User: The target is a helix-turn-helix transcriptional regulator from Betaproteobacteria: METLTAAELLAALGHESRLSIFRLLVEAGPAGVTASAIGEGLGMAPATLSFHLAHLSRVGLIQGRKEGRFIRYATDYAAMDDLLAFLTRNCCQGSGDCLPRTRAADSIAKRRGSLQKTASRPGTPLTSETETP

The starting antibody Fv, with heavy (HC) and light (LC) chains each numbered sequentially, is: VH: DVQLQESGPSLVKPSQTLSLTCSVTGDSIKDDVGSWIRKFPGNRLEYMGFVLNSRIPHYNPSLKSRISITRDTSKNQYYLDLNSVTTEDTATYYCANSNKNYWGQGTLVTVSA VL: DIVLTQSPATLSVTPGNSVSLSCRASQSISDNLHWYQQKSHESPRLLIKYATTLLSGIPSRFSGSGSGTDFTLSINSVETEDFGMYFCQQKTPDTRTFGGGTKLEIK

The two are predicted to dock like this:
Amino acid sequence: METLTAAELLAALGHESRLSIFRLLVEAGPAGVTASAIGEGLGMAPATLSFHLAHLSRVGLIQGRKEGRFIRYATDYAAMDDLLAFLTRNCCQGSGDCLPRTRAADSIAKRRGSLQKTASRPGTPLTSETETP
Amino acid sequence: DVQLQESGPSLVKPSQTLSLTCSVTGDSIKDDVGSWIRKFPGNRLEYMGFVLNSRIPHYNPSLKSRISITRDTSKNQYYLDLNSVTTEDTATYYCANSNKNYWGQGTLVTVSA
Amino acid sequence: DIVLTQSPATLSVTPGNSVSLSCRASQSISDNLHWYQQKSHESPRLLIKYATTLLSGIPSRFSGSGSGTDFTLSINSVETEDFGMYFCQQKTPDTRTFGGGTKLEIK
């Protein structure tokens, strides 16, 4: 990722409304959320929301997909991951030791080589919509 | 035409959990914001909370310790659970599809010994 | 929390006259103010969203104005079907609150 591209993404996120939209979509997962539901969840007027969605989409932080009469938006998780990687690459003179998450991830990755982490058990008390389409 | 209908007990004892179901017909709730609102005696309205898919619930802070709002898209239903009720929870309970502005007709729940 | 104060609590009017209902927010909510009507034994009905936008199917005698902290619902030439309760509501990312309501009744 080029520095100019990263600066453009960070500038887009440097607005309270756009950050709130982005965070909502990150939490919602790859299945995404319709524009109507985003507006209702954030209490944001349709014209204001459309303006900010267009900006986030133009810089590549989110993607819109037309589904019948609706547009569904989702975070571009690859773009988000690339931005995070850009911000943290070569940290600590290339050692990575100053990032608590990197050290924890290395420990987890070593343990995960033998892990058989079970998904949610059928015994979950309630049927829930934990999966996104 | 979208219709919402609340169902559940009309009488609940203090300290118990109030559980209500909102059944939606005429459209899928998959993309909607499901909300619960109650009207107290004396015509005061209180917004209780909403759910935007299973991962994004939002609750009125005054209820946050004892409320749960969930949904089941396969049954096309929203749910309200309110724990540890008191007589002050006596109200008419409404479910609503907030982003499409459809409301249920409401159900009166009385909390009494 | 954002408090919405509606005034007056009761407004008596002769049909054909015009009225204005007030809603004041304890802090700026921009245009995130919505007006509902609730008649006896009915569910609330949204009249106006985002301070000024009249919903489809609502008579043009209803209008909304204001921004920030002071909002007004106006009814030009009140009709007998307009009597009932009127509530304002605010929607922010953090909270959703209703005003205490104004009862519009026949004089």

Reply: Every structure and binding outcome here comes from computation, not from experiment.

User: What does HC N53F + LC N32H do?

Reply: HC Asn53 grazes target Ala28, Val33 and Glu129, while LC Asn32 hydrogen-bonds to the target's Gly43 backbone. Predicted binding is greatly reduced, so the starting design remains the parent. No reliable pose emerges, though either ring could be too bulky for its site.

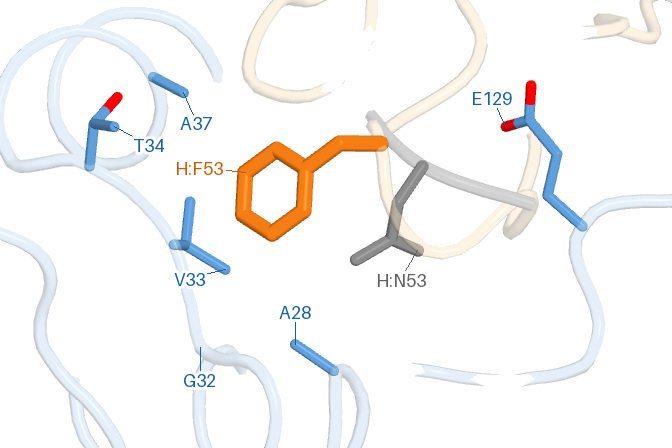
HC N53F on the parent's pose near target Ala28, Val33 and Glu129, with the old side chain gray, the new one orange and target residues blue. In every panel, a dashed line is a polar contact in that particular model; the description keeps to bonds found in a majority of the models.

User: How about HC V33E + F50E + R55Y?

Reply: HC Val33 rests against target Ala37 and Glu40, HC Phe50 covers target Gly41, and HC Arg55 hydrogen-bonds to the target's Ala28 backbone. This candidate ranks far worse, with no dependable placement. The added carboxylates may repel target Glu40.

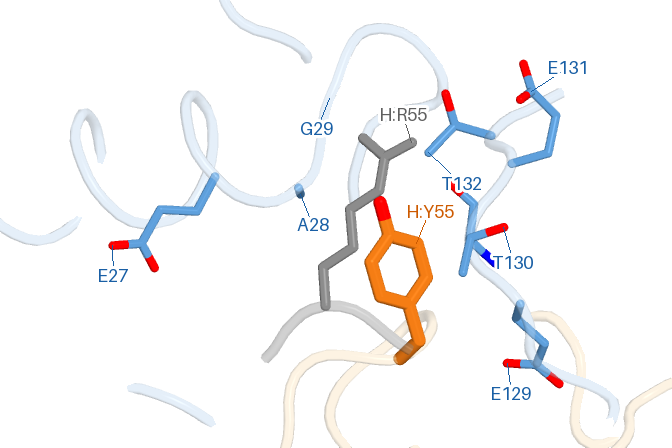
HC R55Y on the parent's pose, beside target Glu27, Ala28 and Gly29.

User: And HC L52R + S98Y + LC Y50F?

Reply: HC Leu52 contacts target Leu24, Val33 and Ala37, and HC Ser98 meets target Glu40. LC Tyr50 lies along target Met44, Ala45 and Pro46, hydrogen-bonding to the Met44 backbone. The set is predicted to destabilize the complex severely. Its geometry is uncertain, but placing a charge in a hydrophobic patch and removing tyrosine's hydroxyl are both plausible costs.

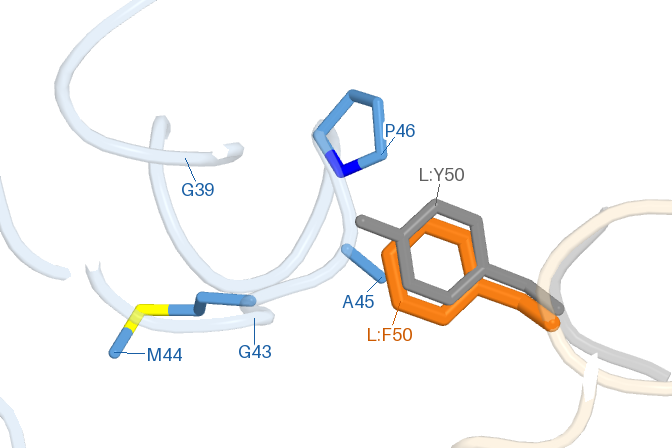
LC Y50F on the parent's pose, near target Met44, Ala45 and Pro46.

User: What happens with HC D31E + S54T + LC N32Y?

Reply: HC Asp31 touches target Thr34 and forms a salt bridge with target Arg72. HC Ser54 brushes target Glu129, and LC Asn32 bonds to the target's Gly43 backbone. Predicted binding is sharply reduced, and the pose is unresolved. Both HC mutations are conservative, so crowding by the tyrosine is one possible cause.

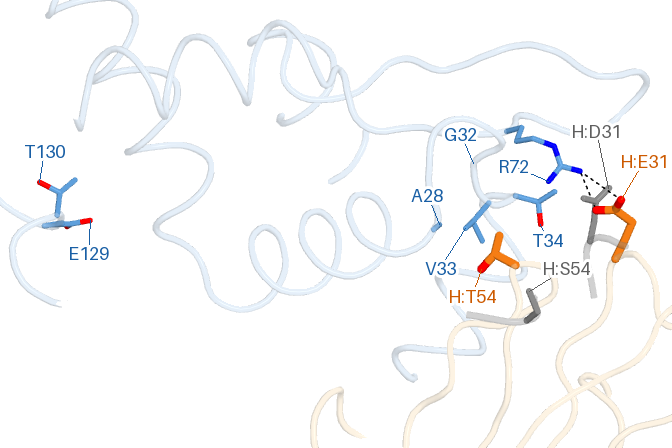
HC D31E + S54T with target Thr34, Arg72 and Glu129.

User: What about LC N32D + R96S?

Reply: LC Asn32 bonds to the target's Gly43 backbone. LC Arg96 pairs with target Glu40 and hydrogen-bonds to the backbone of both Glu40 and Gly41. The pair is predicted to be very damaging, leaving no trustworthy pose. Serine probably cannot match arginine's reach or charge, and aspartate cannot normally donate a hydrogen bond to a carbonyl.

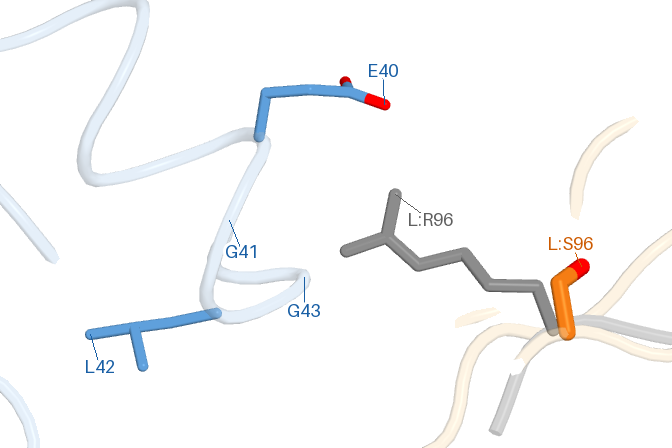
LC R96S on the parent's pose, facing target Glu40 and Gly41.

User: How does LC Y50K + R96N fare?

Reply: LC Tyr50 covers the target's Met44–Pro46 loop, and LC Arg96 holds target Glu40 and Gly41. The candidate ranks far below the parent and has no well-defined binding mode. Lysine lacks a flat packing face and asparagine cannot form a salt bridge, so both sites may suffer.

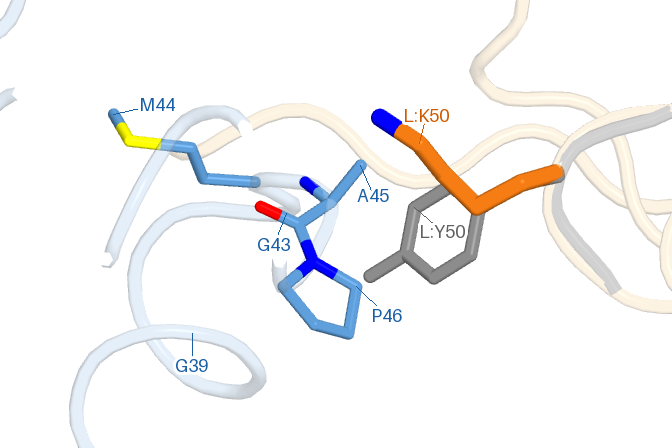
LC Y50K on the parent's pose, by target Met44, Ala45 and Pro46.

User: And HC S54N + N99S + LC Y50P?

Reply: HC Ser54 skims target Glu129, HC Asn99 hydrogen-bonds to target Ser36 and touches Glu40, and LC Tyr50 lines the target's Met44 loop. Strong destabilization of the complex is predicted. The new contacts cannot be read reliably, but proline offers neither an aromatic ring nor a hydroxyl and could distort the binder's loop.

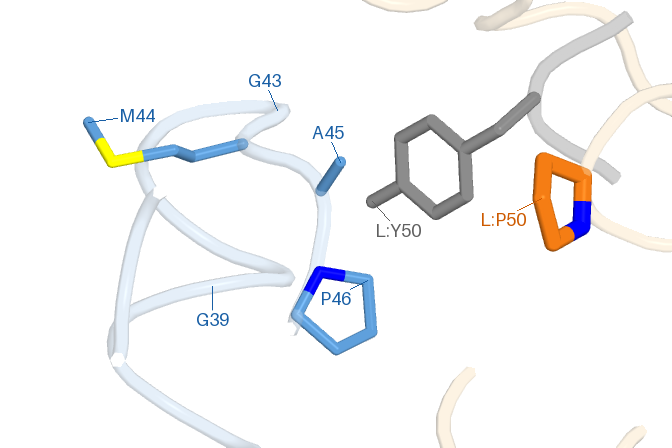
LC Y50P alongside target Met44, Ala45 and Pro46.

User: What comes of HC D31L + LC N32D?

Reply: HC Asp31 meets target Thr34 and Arg72, while LC Asn32 bonds to the target's Gly43 backbone. Predicted binding is heavily reduced, without a settled pose. Leucine cannot pair with arginine's charge, and the new aspartate may sit poorly beside backbone oxygens.

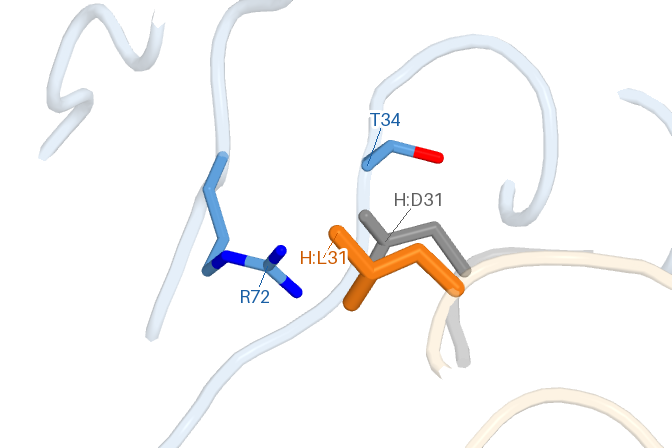
HC D31L on the parent's pose, next to target Thr34 and Arg72.

User: How about HC G34W + I56V + LC N32S?

Reply: HC Gly34 has no consistent target contact, HC Ile56 leans on target Leu24 and Ala28, and LC Asn32 bonds to the target's Gly43 backbone. This candidate ranks far better and becomes the parent.

In a shifted pose, HC Val56 contacts target Glu27 and Ala28, and LC Ser32 keeps the Gly43 bond. LC Tyr50 gains target Gly43 and LC Pro93 gains target Ser20, while HC contacts loosen at target Thr34, Ala37 and Glu40. HC Trp34 has no consistent target contact either, but might brace the binder's fold. Smaller side chains may also ease the fit, though no mutation can be credited alone.

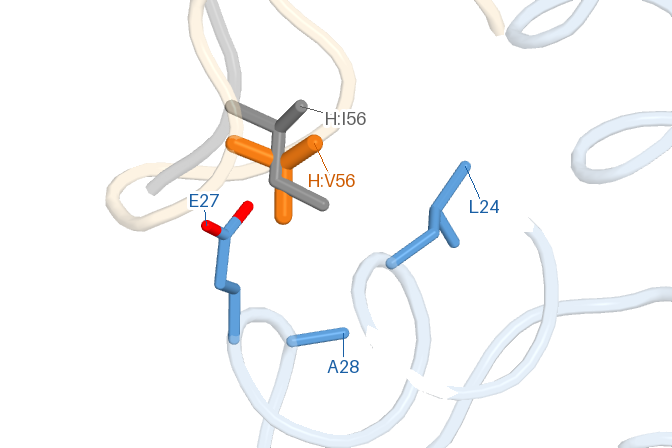
HC I56V near target Leu24, Glu27 and Ala28.

User: On that parent, what does HC N53E + LC R96L do?

Reply: HC Asn53 now rests on target Ala28, and LC Arg96 still holds target Glu40 and Gly41. The pair is predicted to be highly damaging, with no credible pose. As with serine and asparagine at LC 96, losing the salt bridge is a likely cost.

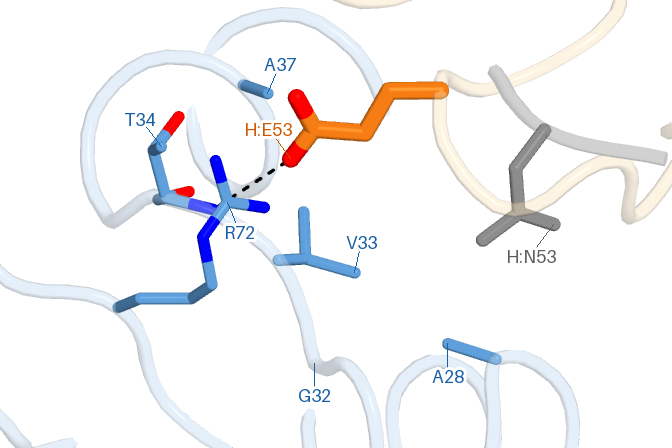
HC N53E with target Ala28, Gly32 and Val33.

User: And HC L52V + LC Y50F + R96G?

Reply: HC Leu52 touches target Leu24 and Val33. LC Tyr50 spans target Gly43 to Ala45, bonding to the Met44 backbone, and LC Arg96 engages target Glu40 and Gly41. The result ranks far worse and cannot be placed reliably. Each mutation trims a contacting side chain, presumably sacrificing packing or polar bonds.

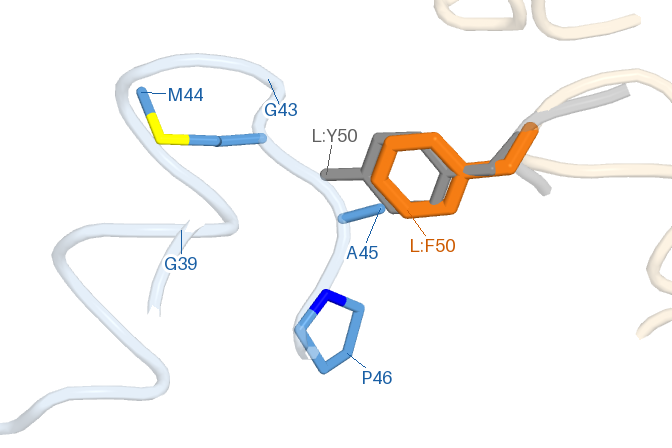
LC Y50F beside target Gly43, Met44 and Ala45.

User: What about HC D31N + D32R + LC Y50W?

Reply: HC Asp31 pairs with target Arg72, HC Asp32 grazes target Ala37, and LC Tyr50 covers target Gly43 to Ala45 with its Met44 bond. Predicted binding is reduced, so the parent stays.

The pose moves. HC Asn31 hydrogen-bonds to target Arg72 and makes backbone hydrogen bonds with target Thr34 and Ser36. It and HC Arg32 touch target Phe70, but the new arginine lies near the like-charged target Arg69. LC Trp50 keeps the packing without the Met44 bond. HC Val33 and Asn97 gain bonds to target Glu40, while LC Lys91 loses its salt bridge there and both it and LC Ser32 release target Gly43. The new contacts apparently do not repay these losses.

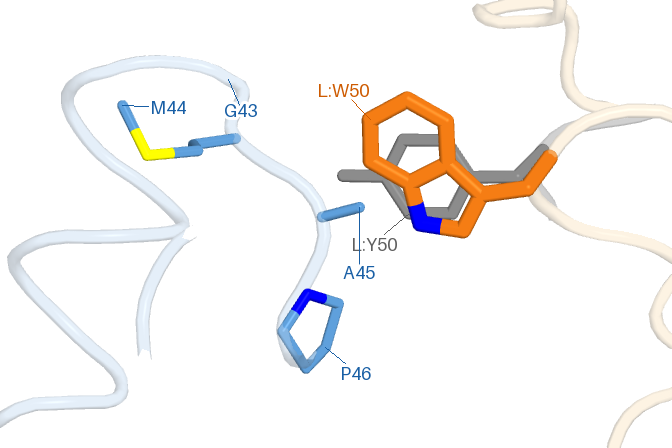
LC Y50W near target Gly43, Met44 and Ala45, with the parent laid onto the new pose.

User: How does HC S98Y + N99K + LC S32T fare?

Reply: HC Ser98 brushes target Glu40, HC Asn99 rests against it, and LC Ser32 bonds to the target's Gly43 backbone. The set is predicted to destabilize the complex greatly.

As the pose shifts, HC Tyr98 only skims target Glu40, and HC Lys99 hydrogen-bonds to target Ser36 instead. LC Thr32 loses the Gly43 bond, LC Lys91 slips off target Gly43, and LC Pro93 leaves target Ser20. Extra bulk may be displacing the light chain.

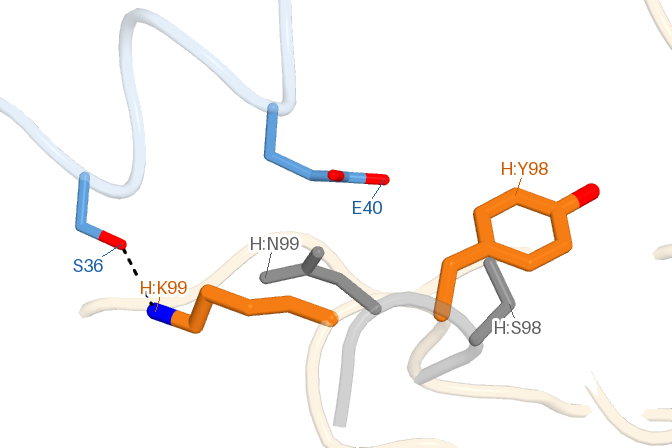
HC N99K + S98Y with target Ser36 and Glu40.

User: What happens with HC H58R + LC I29V?

Reply: Neither HC His58 nor LC Ile29 contacts the target consistently. The pair is predicted to be advantageous and is carried forward.

HC Arg58 forms a salt bridge with target Glu27, while LC Val29 still makes no lasting contact. The pose adjusts, and HC Leu52 trades target Leu24 for Ala37. The new charge pair is a plausible explanation, though an indirect effect of the valine cannot be excluded.

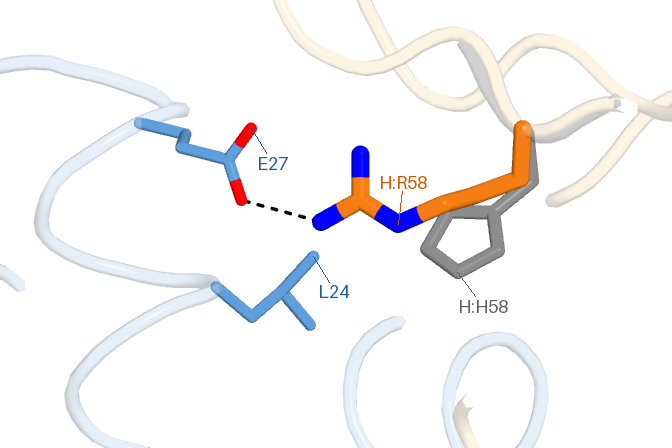
HC H58R near target Leu24 and Glu27, with the parent laid onto the new pose.

User: Which design is best overall, and what does this target want?

Reply: The best carries HC G34W + I56V + H58R + LC I29V + N32S and ranks far above the start, with a confidently modelled interface: VH: DVQLQESGPSLVKPSQTLSLTCSVTGDSIKDDVWSWIRKFPGNRLEYMGFVLNSRVPRYNPSLKSRISITRDTSKNQYYLDLNSVTTEDTATYYCANSNKNYWGQGTLVTVSA VL: DIVLTQSPATLSVTPGNSVSLSCRASQSVSDSLHWYQQKSHESPRLLIKYATTLLSGIPSRFSGSGSGTDFTLSINSVETEDFGMYFCQQKTPDTRTFGGGTKLEIK

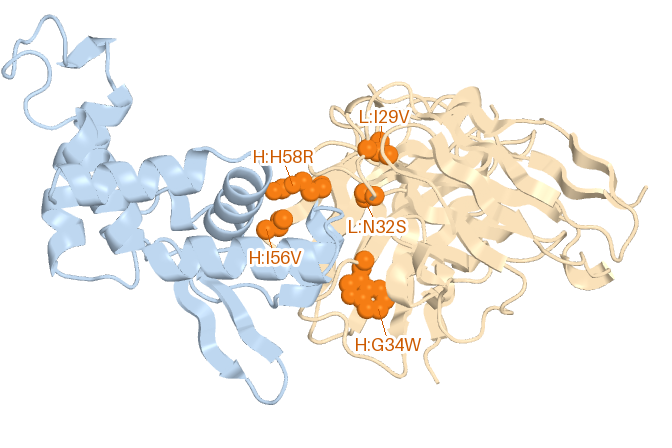
The whole final complex, with the target pale blue, the binder pale orange and side chains differing from the start as orange spheres.

The predictions favor complementary charges: LC Arg96 and Lys91 at target Glu40, HC Arg58 at target Glu27, and HC Asp31 at target Arg72. Along the target's Gly43–Ala45 loop, they favor side chains that bond to backbone, namely a small serine at LC 32 and an aromatic tyrosine at LC 50.

Nonpolar side chains supply the packing: HC Leu52 and Val56 against target Leu24, Ala28, Val33 and Ala37, HC Phe50 over target Gly41, and LC Pro93 against target Ser20 and Leu42. Tryptophan at HC 34 accompanies the large predicted gain, though its role is unclear.

The predictions disfavor replacing LC Arg96 or Tyr50, putting bulky or acidic residues at LC 32, and adding charges at HC 33, 50 or 52. Because every candidate combines mutations, these preferences are inferences from groups of changes.